# Antibody variants against single-stranded DNA-binding protein from Hyphomicrobiales

Target sequence: MSIRNCAEFHIIGNVANIAKLEKVTKVTIAANLRTKKNNNWEDDPHFNTVNIWDKADREYIDGHIQKGDLVRAIGRVRESSYQDANGEKHYVVDLHAKDFARLAKKGE

Starting heavy and light variable domains, each numbered sequentially: VH: EVKLEESGGGLVQPGGSLKLSCAASGFTVYNYFMSWVRQTPDKRLELVAATFPNDPDAYYPDSVKGRFTISRDRAKNTLYLQMSSLKSEDTAMYYCTRSDIQDGGSIDYWGQGTLVTVSA VL: DIVMTQSQKFMSTSVGDRVTVTCKASQNVYTDVAWYQQKPGQSPKGLIYSASNRFSGVPDRFIGSGSGTDFTLTISNVQSGDLAEYFCQQDKSIQFTFGAGTKLELK

In silico complex, binder last:
């Protein structure tokens, strides 16, 4: 029995920004990694924008999630593309959330 | 050192088009929340376009939606604002802004601005 | 849109005074409010973020306070260099909005 194909992401981090657009809510999440530099561990923040399409999740986020909250987002990863004003095609990673949860309020 | 330098403003007739540029140094534009904020003659400040870090989408308020396009040139590390169908209400000083990575709305750097005047 | 209201357009003061600039949000913005100073002929500069935190290099006499809908910027021991226009901003989301400004003038 072969393993099913899968491309998923799992992000735990702090909310840097929230934007409610017409059909999608974008949550930018800071996920700090620690790197070793001169025998000391330092934060190495990484930012990913997660796209939430589900209406109930969007309403939950709009009503309850604030900048600084610790959240978990799980979903699928896929490549997408767009053309800029000069006609050049750009490839980007689309992070489509299937599960979004607050793990802790800001400051907790 | 973080630096933002706007250019491309000028006098334009109603219905005209203009492309503003913001040359950035000291950081990577694509990795930050970048915005255009305008200040009208009565000193009011208004967001007119914003980007998301590492994401192709943009936000536009209704007042400019469909007329303005924000974009980034990653090789030149430059933010643009393409304006079309300009109206007299678009007359303003246009600022390129960067928001703090950890607080995506608080503006930590403003450029000097570039003046756009829309008049017949 | 979240409307930010600065009810006083002008405020008169003297060097050495304590002055308080107010800002009211049309809905709960938690502590997601910033304050900016703009001197004549200059770009705005950040003073306060997250309601009460000073940006780097901002003197201690600038004090931000508030949460929810009611926010203040207090300037203690006003100096001549503080005579400027002050704007509040909600940044609950990328769709941020500004107050109309409060200009601080000499009596």
């Amino acid at each position: 029995m072969s393993i099913r194909n899968c491309a998923e992401f799992h992000i735990i981090g702090n909310v840097a920004n929230i934007a409610k657009l017409e059909k999608v809510t974008k949550v930018t999440i800071a996920a700090n990694l620690r790197t070793k530099k001169n025998n000391n561990w330092e934060d190495d923040p990484h930012f990913n924008t997660v796209n939430i399409w589900d209406k109930a999740d969007r309403e939950y986020i709009d009503g309850h999630i604030q900048k600084g909250d610790l959240v978990r987002a799980i979903g699928r990863v896929r490549e997408s593309s767009y053309q800029d004003a000069n006609g050049e095609k750009h490839y980007v990673v689309d992070l489509h959330a299937k599960d979004f949860a607050r793990l802790a309020k800001k400051g907790e | 050192e973080v630096k933002l330098e706007e250019s491309g403003g000028g006098l334009v007739q109603p219905g005209g088009s203009l492309k503003l540029s913001c040359a950035a140094s000291g950081f990577t534009v694509y990795n930050y929340f970048m915005s255009w904020v305008r200040q009208t003659p009565d000193k009011r400040l208004e967001l007119v376009a914003a980007t998301f870090p590492n994401d192709p989408d943009a936000y536009y308020p209704d007042s400019v939606k469909g007329r303005f396009t924000i974009s980034r040139d990653r090789a030149k590390n430059t933010l643009y604002l393409q304006m079309s169908s300009l109206k007299s209400e678009d007359t303003a000083m246009y600022y390129c802004t960067r928001s703090d990575i950890q607080d995506g709305g608080s503006i930590d750097y403003w450029g000097q601005g570039t003046l756009v005047t829309v008049s017949a | 849109d979240i409307v930010m209201t600065q009810s006083q357009k002008f405020m008169s003061t003297s060097v050495g005074d304590r002055v308080t600039v107010t800002c009211k949000a049309s809905q709960n913005v938690y502590t997601d409010v910033a304050w900016y100073q703009q001197k004549p002929g200059q770009s705005p500069k950040g003073l306060i973020y997250s309601a009460s935190n000073r940006f780097s290099g901002v003197p201690d006499r600038f004090i931000g306070s508030g949460s929810g809908t009611d926010f203040t910027l207090t300037i203690s021991n006003v100096q001549s260099g503080d005579l400027a226009e002050y704007f509040c901003q909600q940044d609950k989301s990328i769709q941020f909005t500004f107050g109309a400004g409060t200009k601080l003038e000499l009596k």

All structures and binding effects here are computed and would need confirming by experiment.

## Heavy Phe33Tyr

This CDR-H1 swap ties in the prediction with the starting design, which remains the reference. Phenylalanine rests against target Asn17 and Thr28. Tyrosine keeps the first contact and hydrogen-bonds to Thr28, apparently an even exchange of packing for polar bonding.

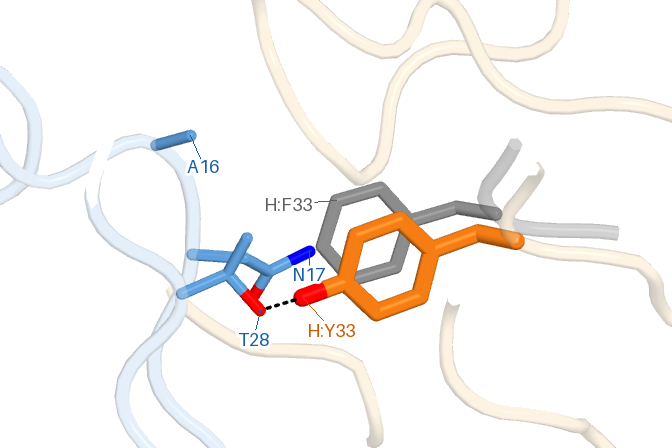
Heavy Phe33Tyr, old side chain gray and new orange, with target Ala16, Asn17 and Thr28 in blue. These views use one predicted model apiece and draw its polar contacts as dashes; some don't hold up in repeat predictions, and the text doesn't count them.

## Heavy Tyr32Ser

The Tyr32Ser variant is superior by the score and becomes the reference. Neither side chain at this CDR-H1 position touches the target consistently, but heavy Phe33 gains packing on target Ala16, and heavy Asp55 on target Lys26. The benefit is probably indirect, with the smaller residue letting the loops settle closer.

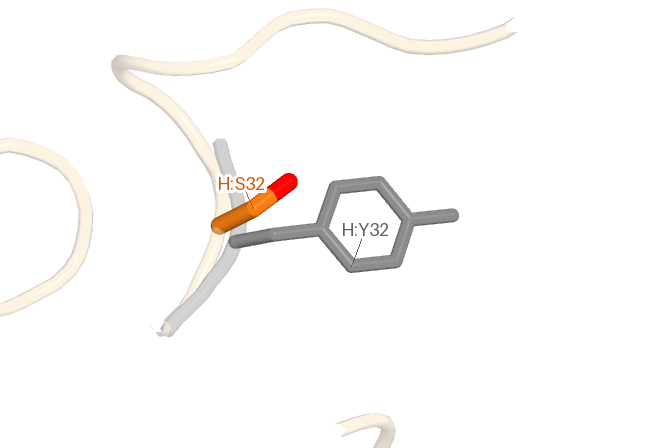
Heavy Tyr32Ser, with no target residue near enough to draw.

## Heavy Asn54Lys + light Tyr30Pro + light Asp32Tyr

These swaps underperform severely in silico and are discarded. In the reference, heavy Asn54 hydrogen-bonds to the backbone of target Phe47, light Tyr30 lies against target Gln66, and light Asp32 grazes target Lys67 and Lys106. The variant cannot be placed reliably on the target, so its contacts and the swap responsible are unknown.

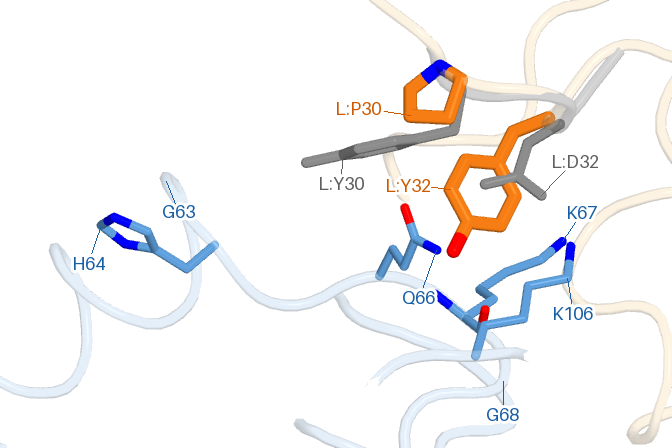
Light Asp32Tyr and Tyr30Pro, overlaid on the earlier pose, near target Gln66, Lys67 and Lys106.

## Heavy Ile101Tyr

Predicted affinity is higher with tyrosine at this CDR-H3 position, and the swap is kept. Isoleucine covers target Ala16 and Phe47, while the ring also reaches Ala30 and Pro45. Light Asp32 gains packing on target Lys67 as well. Wider burial of the nonpolar patch plausibly helps in this background.

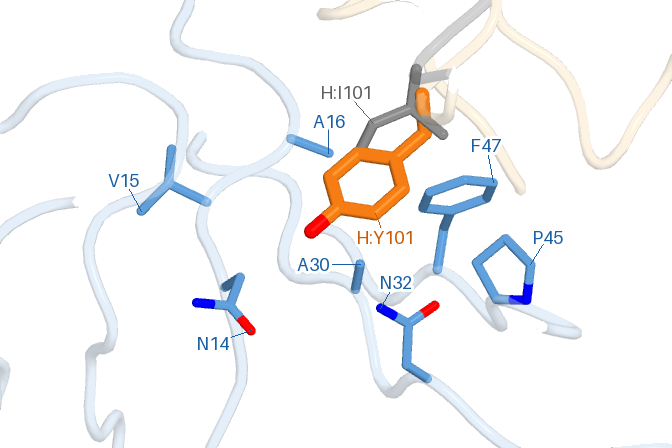
Heavy Ile101Tyr with target Ala16, Ala30, Pro45 and Phe47.

## Light Gln95Tyr

The CDR-L3 swap Gln95Tyr comes out behind in the prediction and is dropped. Glutamine only brushes target Lys20, whereas tyrosine packs against Ala19, Lys20 and Leu21 and hydrogen-bonds to the backbone of the latter two. These added contacts do not explain the decline.

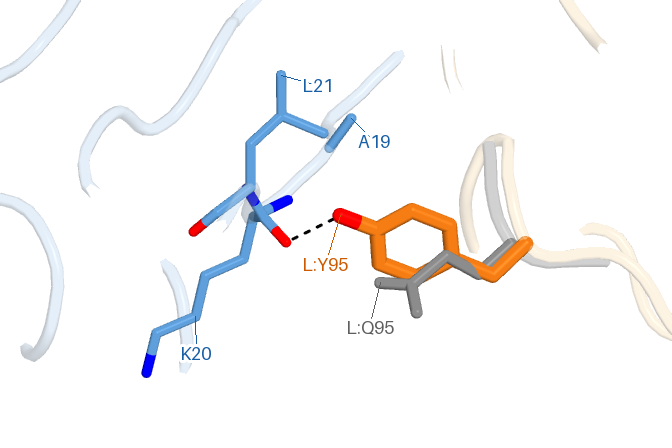
Light Gln95Tyr with target Ala19, Lys20 and Leu21.

## Heavy Tyr30Glu + light Asp91Thr + light Ile94Tyr

This combination is inferior by the score, so the reference stands. Heavy Glu30 turns a marginal contact with target Tyr82 into a hydrogen bond. Light Thr91 keeps a backbone hydrogen bond to target Lys67 but not the salt bridge, and light Tyr94 packs on target Asn17 but loses the backbone bond to it. In CDR-H2, heavy Pro53 and Asn54 lose their hydrogen bonds to target Thr49 and Phe47. That loosening may matter, but cannot be traced to one swap.

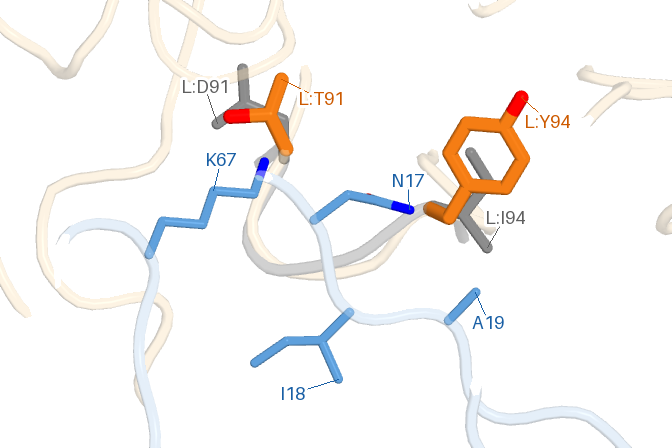
Light Ile94Tyr and Asp91Thr with target Asn17, Ile18, Ala19 and Lys67.

## Heavy Phe33Met + heavy Asp55Thr + light Ile94Tyr

Predicted affinity is far lower for this set, which is rejected. The swaps remove the heavy Phe33 ring from target Ala16, Asn17, Thr28 and Phe47, take away the charge pairing heavy Asp55 with target Lys26, and replace light Ile94 along target Asn17 to Ala19. No dependable binding geometry emerges, perhaps because several anchors change together.

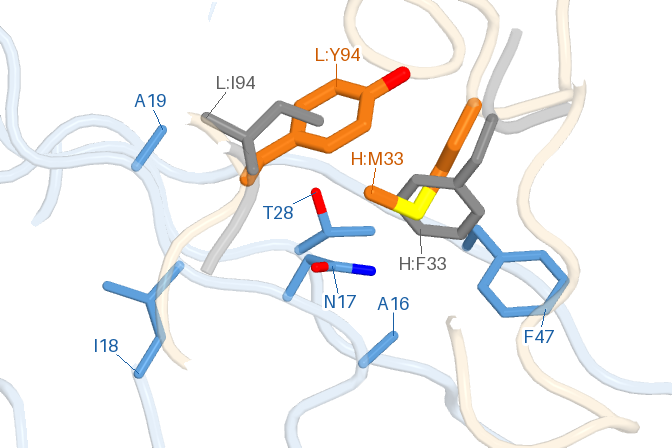
Light Ile94Tyr and heavy Phe33Met with target Asn17, Ala19, Thr28 and Phe47.

## Light Lys92Tyr

Lys92Tyr comes out far behind in the prediction and is not retained. Both side chains merely skim target Lys67. Although heavy Asp55 gains a hydrogen bond to target Asn51, light Ile94 loses its backbone bonds to target Asn17 and Ile18, and light Asp32 leaves Lys67. The ring may disturb how CDR-L3 sits against the target strand.

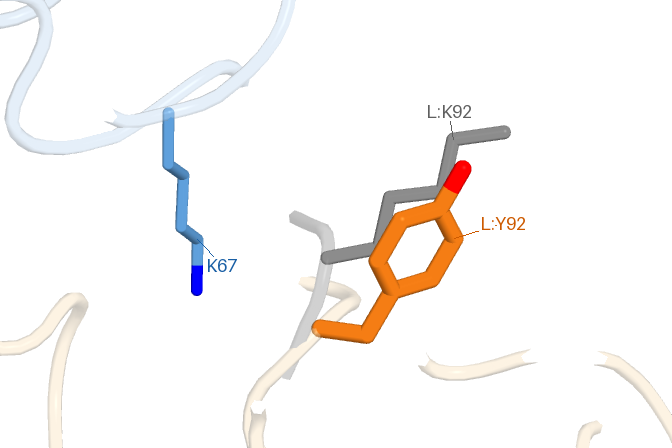
Light Lys92Tyr with target Lys67.

## Heavy Tyr101Leu

Leucine at this position underperforms in silico, so tyrosine stays. Like the original isoleucine, it covers target Ala16 and Phe47 but misses Ala30 and Pro45. With the rest of the antibody unchanged, the ring's longer reach appears useful.

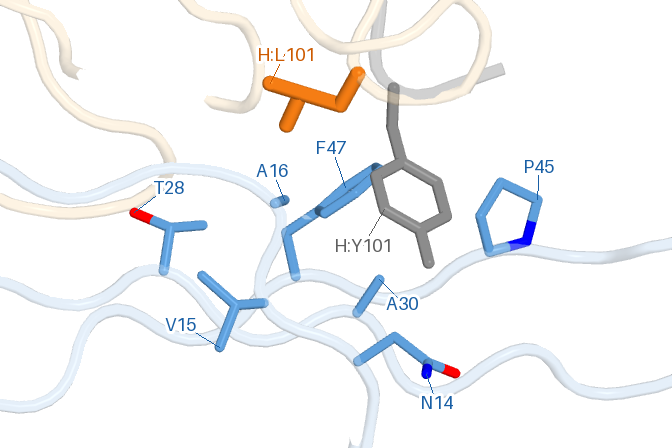
Heavy Tyr101Leu with target Ala16, Ala30, Pro45 and Phe47.

## Heavy Gly104Ser

Predicted affinity is lower with Gly104Ser, and the reference is unchanged. The glycine backbone hydrogen-bonds to target Lys67, which serine hardly reaches. Glycine may permit a CDR-H3 conformation that a side chain hinders, and a new bond from heavy Asp55 to target Asn51 does not compensate.

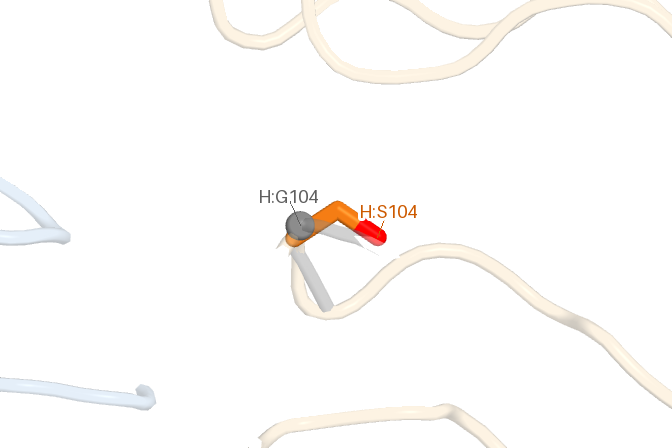
Heavy Gly104Ser, with no target residue within drawing range.

## Heavy Phe33Tyr + heavy Pro56Tyr + heavy Gly105Arg

This variant is far inferior by the score and is set aside. Heavy Tyr33 hydrogen-bonds to target Asn17 and Thr28 but gives up Ala16 and Phe47. Heavy Tyr56 keeps proline's partners, target Tyr82 and Val92, while heavy Arg105 finds no lasting partner where glycine grazed target Lys67. Heavy Pro53 and Asp55 lose their hold on target Thr49. Since Phe33Tyr alone was neutral in an earlier background, the other swaps or the combination are likelier causes.

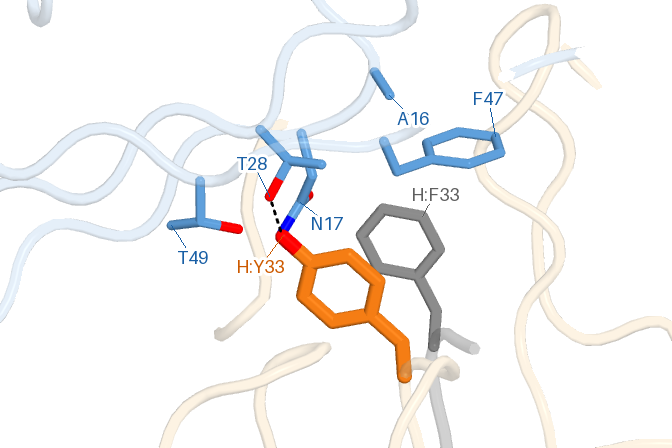
Heavy Phe33Tyr with target Ala16, Asn17, Thr28, Phe47 and Thr49.

## Heavy Tyr101Thr + light Asp91Asn + light Ser93Asn

Together these swaps outperform the reference in silico, and all are carried forward. Heavy Thr101 surrenders the ring's packing and only grazes target Phe47. Light Asn91 trades the salt bridge to target Lys67 for a hydrogen bond and keeps its backbone bond. Light Asn93, like serine, scarcely meets target Asn17 and Ile18.

In CDR-H2, heavy Phe52 gains target Thr49, and heavy Asp55 bonds to target Asn51 while nearing the like-charged Asp94; heavy Tyr59 leaves target Leu21. The contacts do not clearly explain the gain or single out a swap, but neither the ring nor that salt bridge is indispensable.

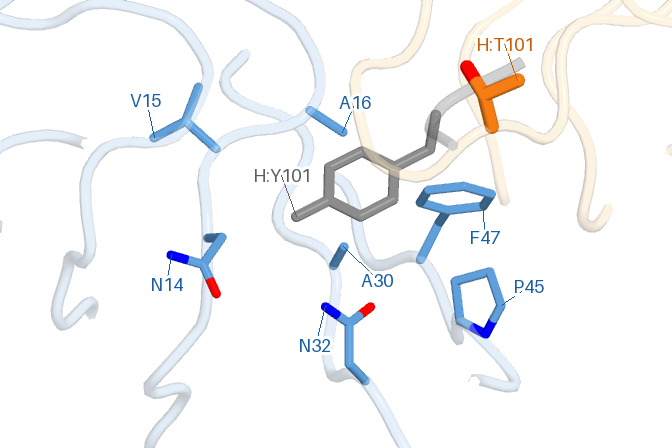
Heavy Tyr101Thr with target Ala16, Ala30, Pro45 and Phe47.

## Heavy Phe52Ile

Predicted affinity is essentially unchanged by this CDR-H2 swap, so phenylalanine stays. Isoleucine keeps target Ala19 and Lys26 but loses Thr49. Heavy Asp55 withdraws from target Thr49, Asn51 and Asp94, while new contacts form with target Ile18, Leu21 and Lys106. Gains and losses seem to cancel.

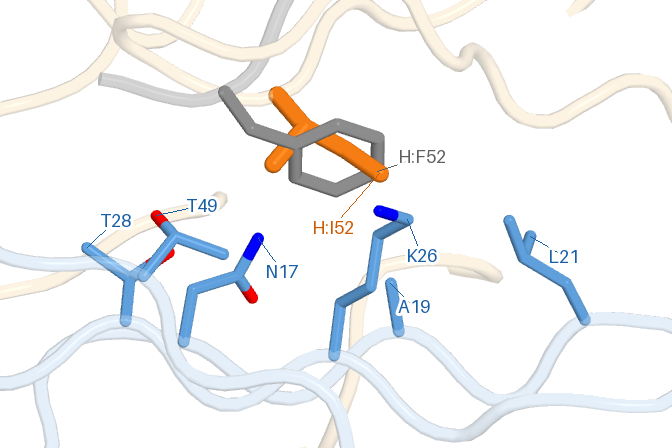
Heavy Phe52Ile with target Ala19, Lys26 and Thr49.

## Heavy Gln102Lys

Gln102Lys is level with the reference by the score and is not adopted. In CDR-H3, a hydrogen bond to target Asn32 gives way to a salt bridge with target Asp43, suggesting that the two polar pairings are worth about the same.

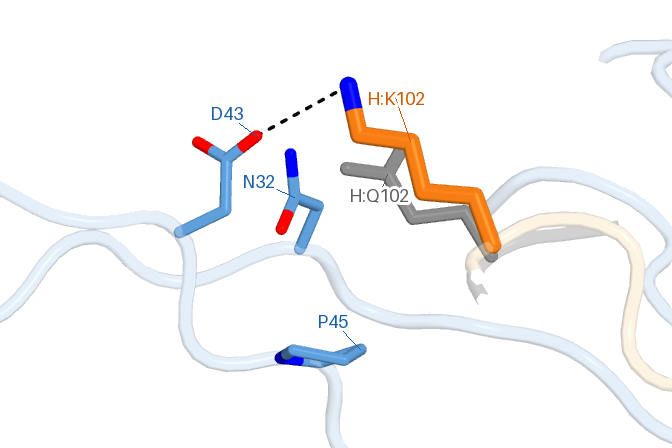
Heavy Gln102Lys with target Asn32, Asp43 and Pro45.

## Heavy Phe33Thr + heavy Tyr59His + light Asn93Val

This trio underperforms heavily in silico and is discarded. Heavy Thr33 retains none of the ring's packing, heavy His59 loses a faint contact with target Leu21, and light Val93 stays peripheral. Hydrogen bonds from heavy Gln102 to target Asn32 and from light Ile94 to target Asn17 also disappear. The missing ring is a plausible cause, though it is not isolated.

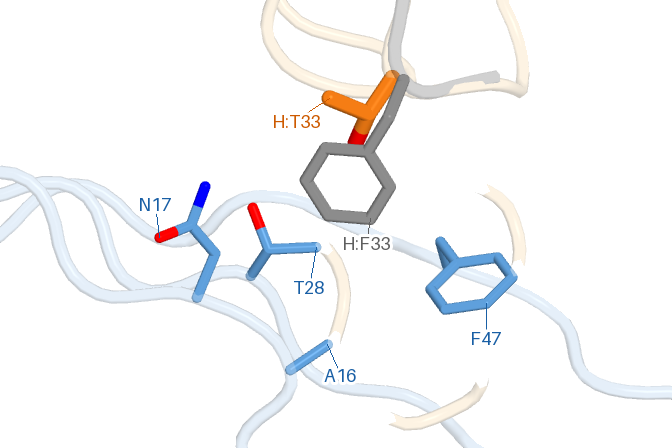
Heavy Phe33Thr with target Ala16, Asn17, Thr28 and Phe47.

## Heavy Asp103Phe

With Asp103Phe the variant comes out behind in the prediction, and aspartate is kept. Its backbone hydrogen-bonds to target Lys67, whereas phenylalanine makes no stable contact, and heavy Gln102 loses target Asn32. Despite added packing on target Ala16 and Leu21, the ring probably unsettles CDR-H3.

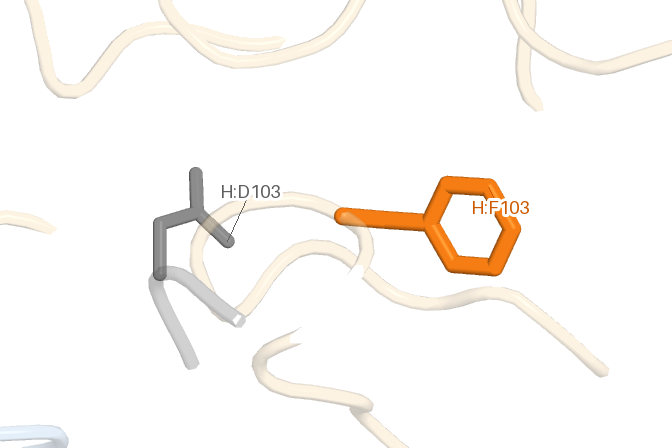
Heavy Asp103Phe, with the old binder overlaid on the new pose and no target residue close enough to show.

## Heavy Pro56Leu

Pro56Leu is inferior by the score and is dropped. Both residues pack against target Tyr82 and Val92, and heavy Arg74 even gains a bond to the backbone of target Tyr91. The contacts leave the decline unexplained, although proline's rigidity may help shape CDR-H2.

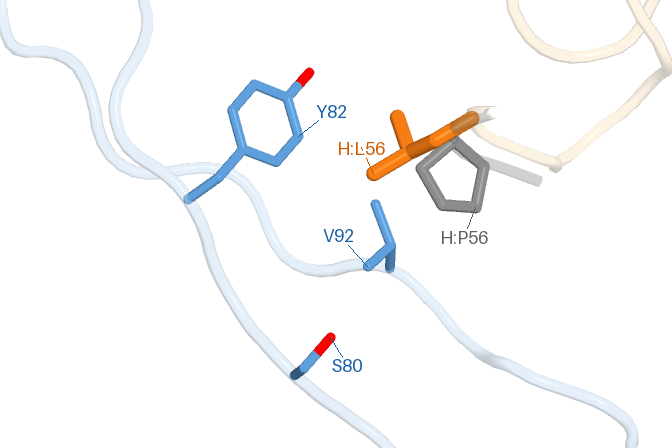
Heavy Pro56Leu with target Ser80, Tyr82 and Val92.

## Heavy Gln102Ile

Gln102Ile performs on a par with the reference in silico, so glutamine remains. Isoleucine packs against target Asn32 instead of hydrogen-bonding to it. As with lysine, the position appears tolerant of different chemistry.

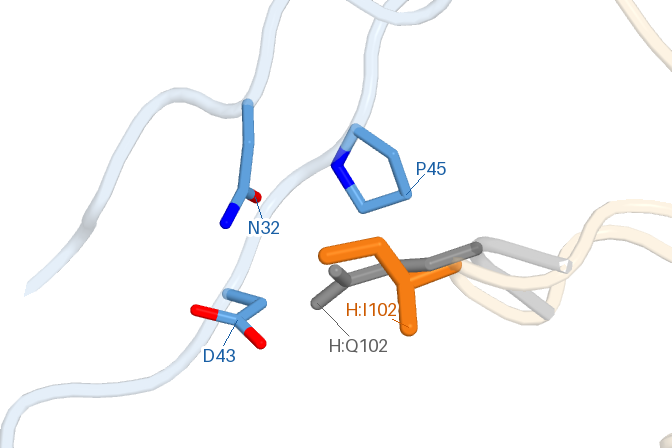
Heavy Gln102Ile with target Asn32, Asp43 and Pro45.

## What the predictions favor

The best design carries heavy Tyr32Ser + heavy Ile101Thr + light Asp91Asn + light Ser93Asn. It comes out far ahead of the start in the prediction, with moderate confidence in its modelled interface.

Final sequence: VH: EVKLEESGGGLVQPGGSLKLSCAASGFTVYNSFMSWVRQTPDKRLELVAATFPNDPDAYYPDSVKGRFTISRDRAKNTLYLQMSSLKSEDTAMYYCTRSDTQDGGSIDYWGQGTLVTVSA VL: DIVMTQSQKFMSTSVGDRVTVTCKASQNVYTDVAWYQQKPGQSPKGLIYSASNRFSGVPDRFIGSGSGTDFTLTISNVQSGDLAEYFCQQNKNIQFTFGAGTKLELK

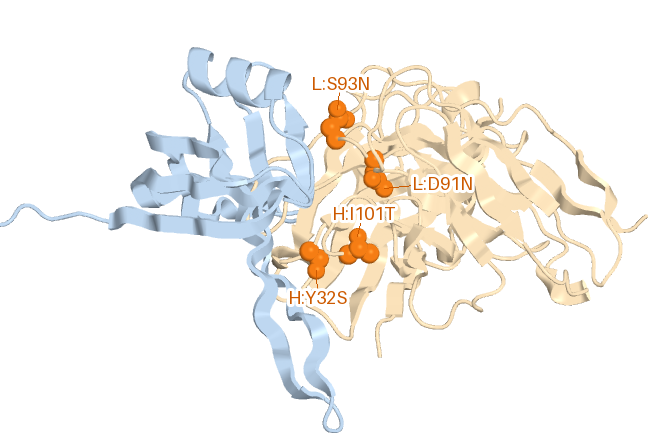
The final complex, target pale blue and binder pale orange, with side chains changed from the start as orange spheres.

On the target's strands, the predictions favor an aromatic ring at heavy 33, over target Ala16, Asn17, Thr28 and Phe47, and a hydrophobic residue at heavy 52. The best design also keeps heavy Pro53 and Asn54 bonded to target Thr49 and Phe47, heavy Asp55 and Asp57 paired with target Lys26, and heavy Pro56 against target Tyr82 and Val92.

Target Lys67 appears to want hydrogen bonds, supplied by light Asn91 and the backbones of heavy Asp103 and Gly104. Light Ile94 holds target Asn17 and Ile18 through its backbone. Serine is preferred to tyrosine at heavy 32, and heavy 102 is permissive. At heavy 101, tyrosine beats isoleucine and leucine, yet threonine serves alongside the two light-chain asparagines.

The predictions discourage aromatic swaps at light 92, light 95 and heavy 103, and replacing heavy Pro56 or Gly104. Preserving the loops' backbone hydrogen bonds seems a better guide than simply adding contacts.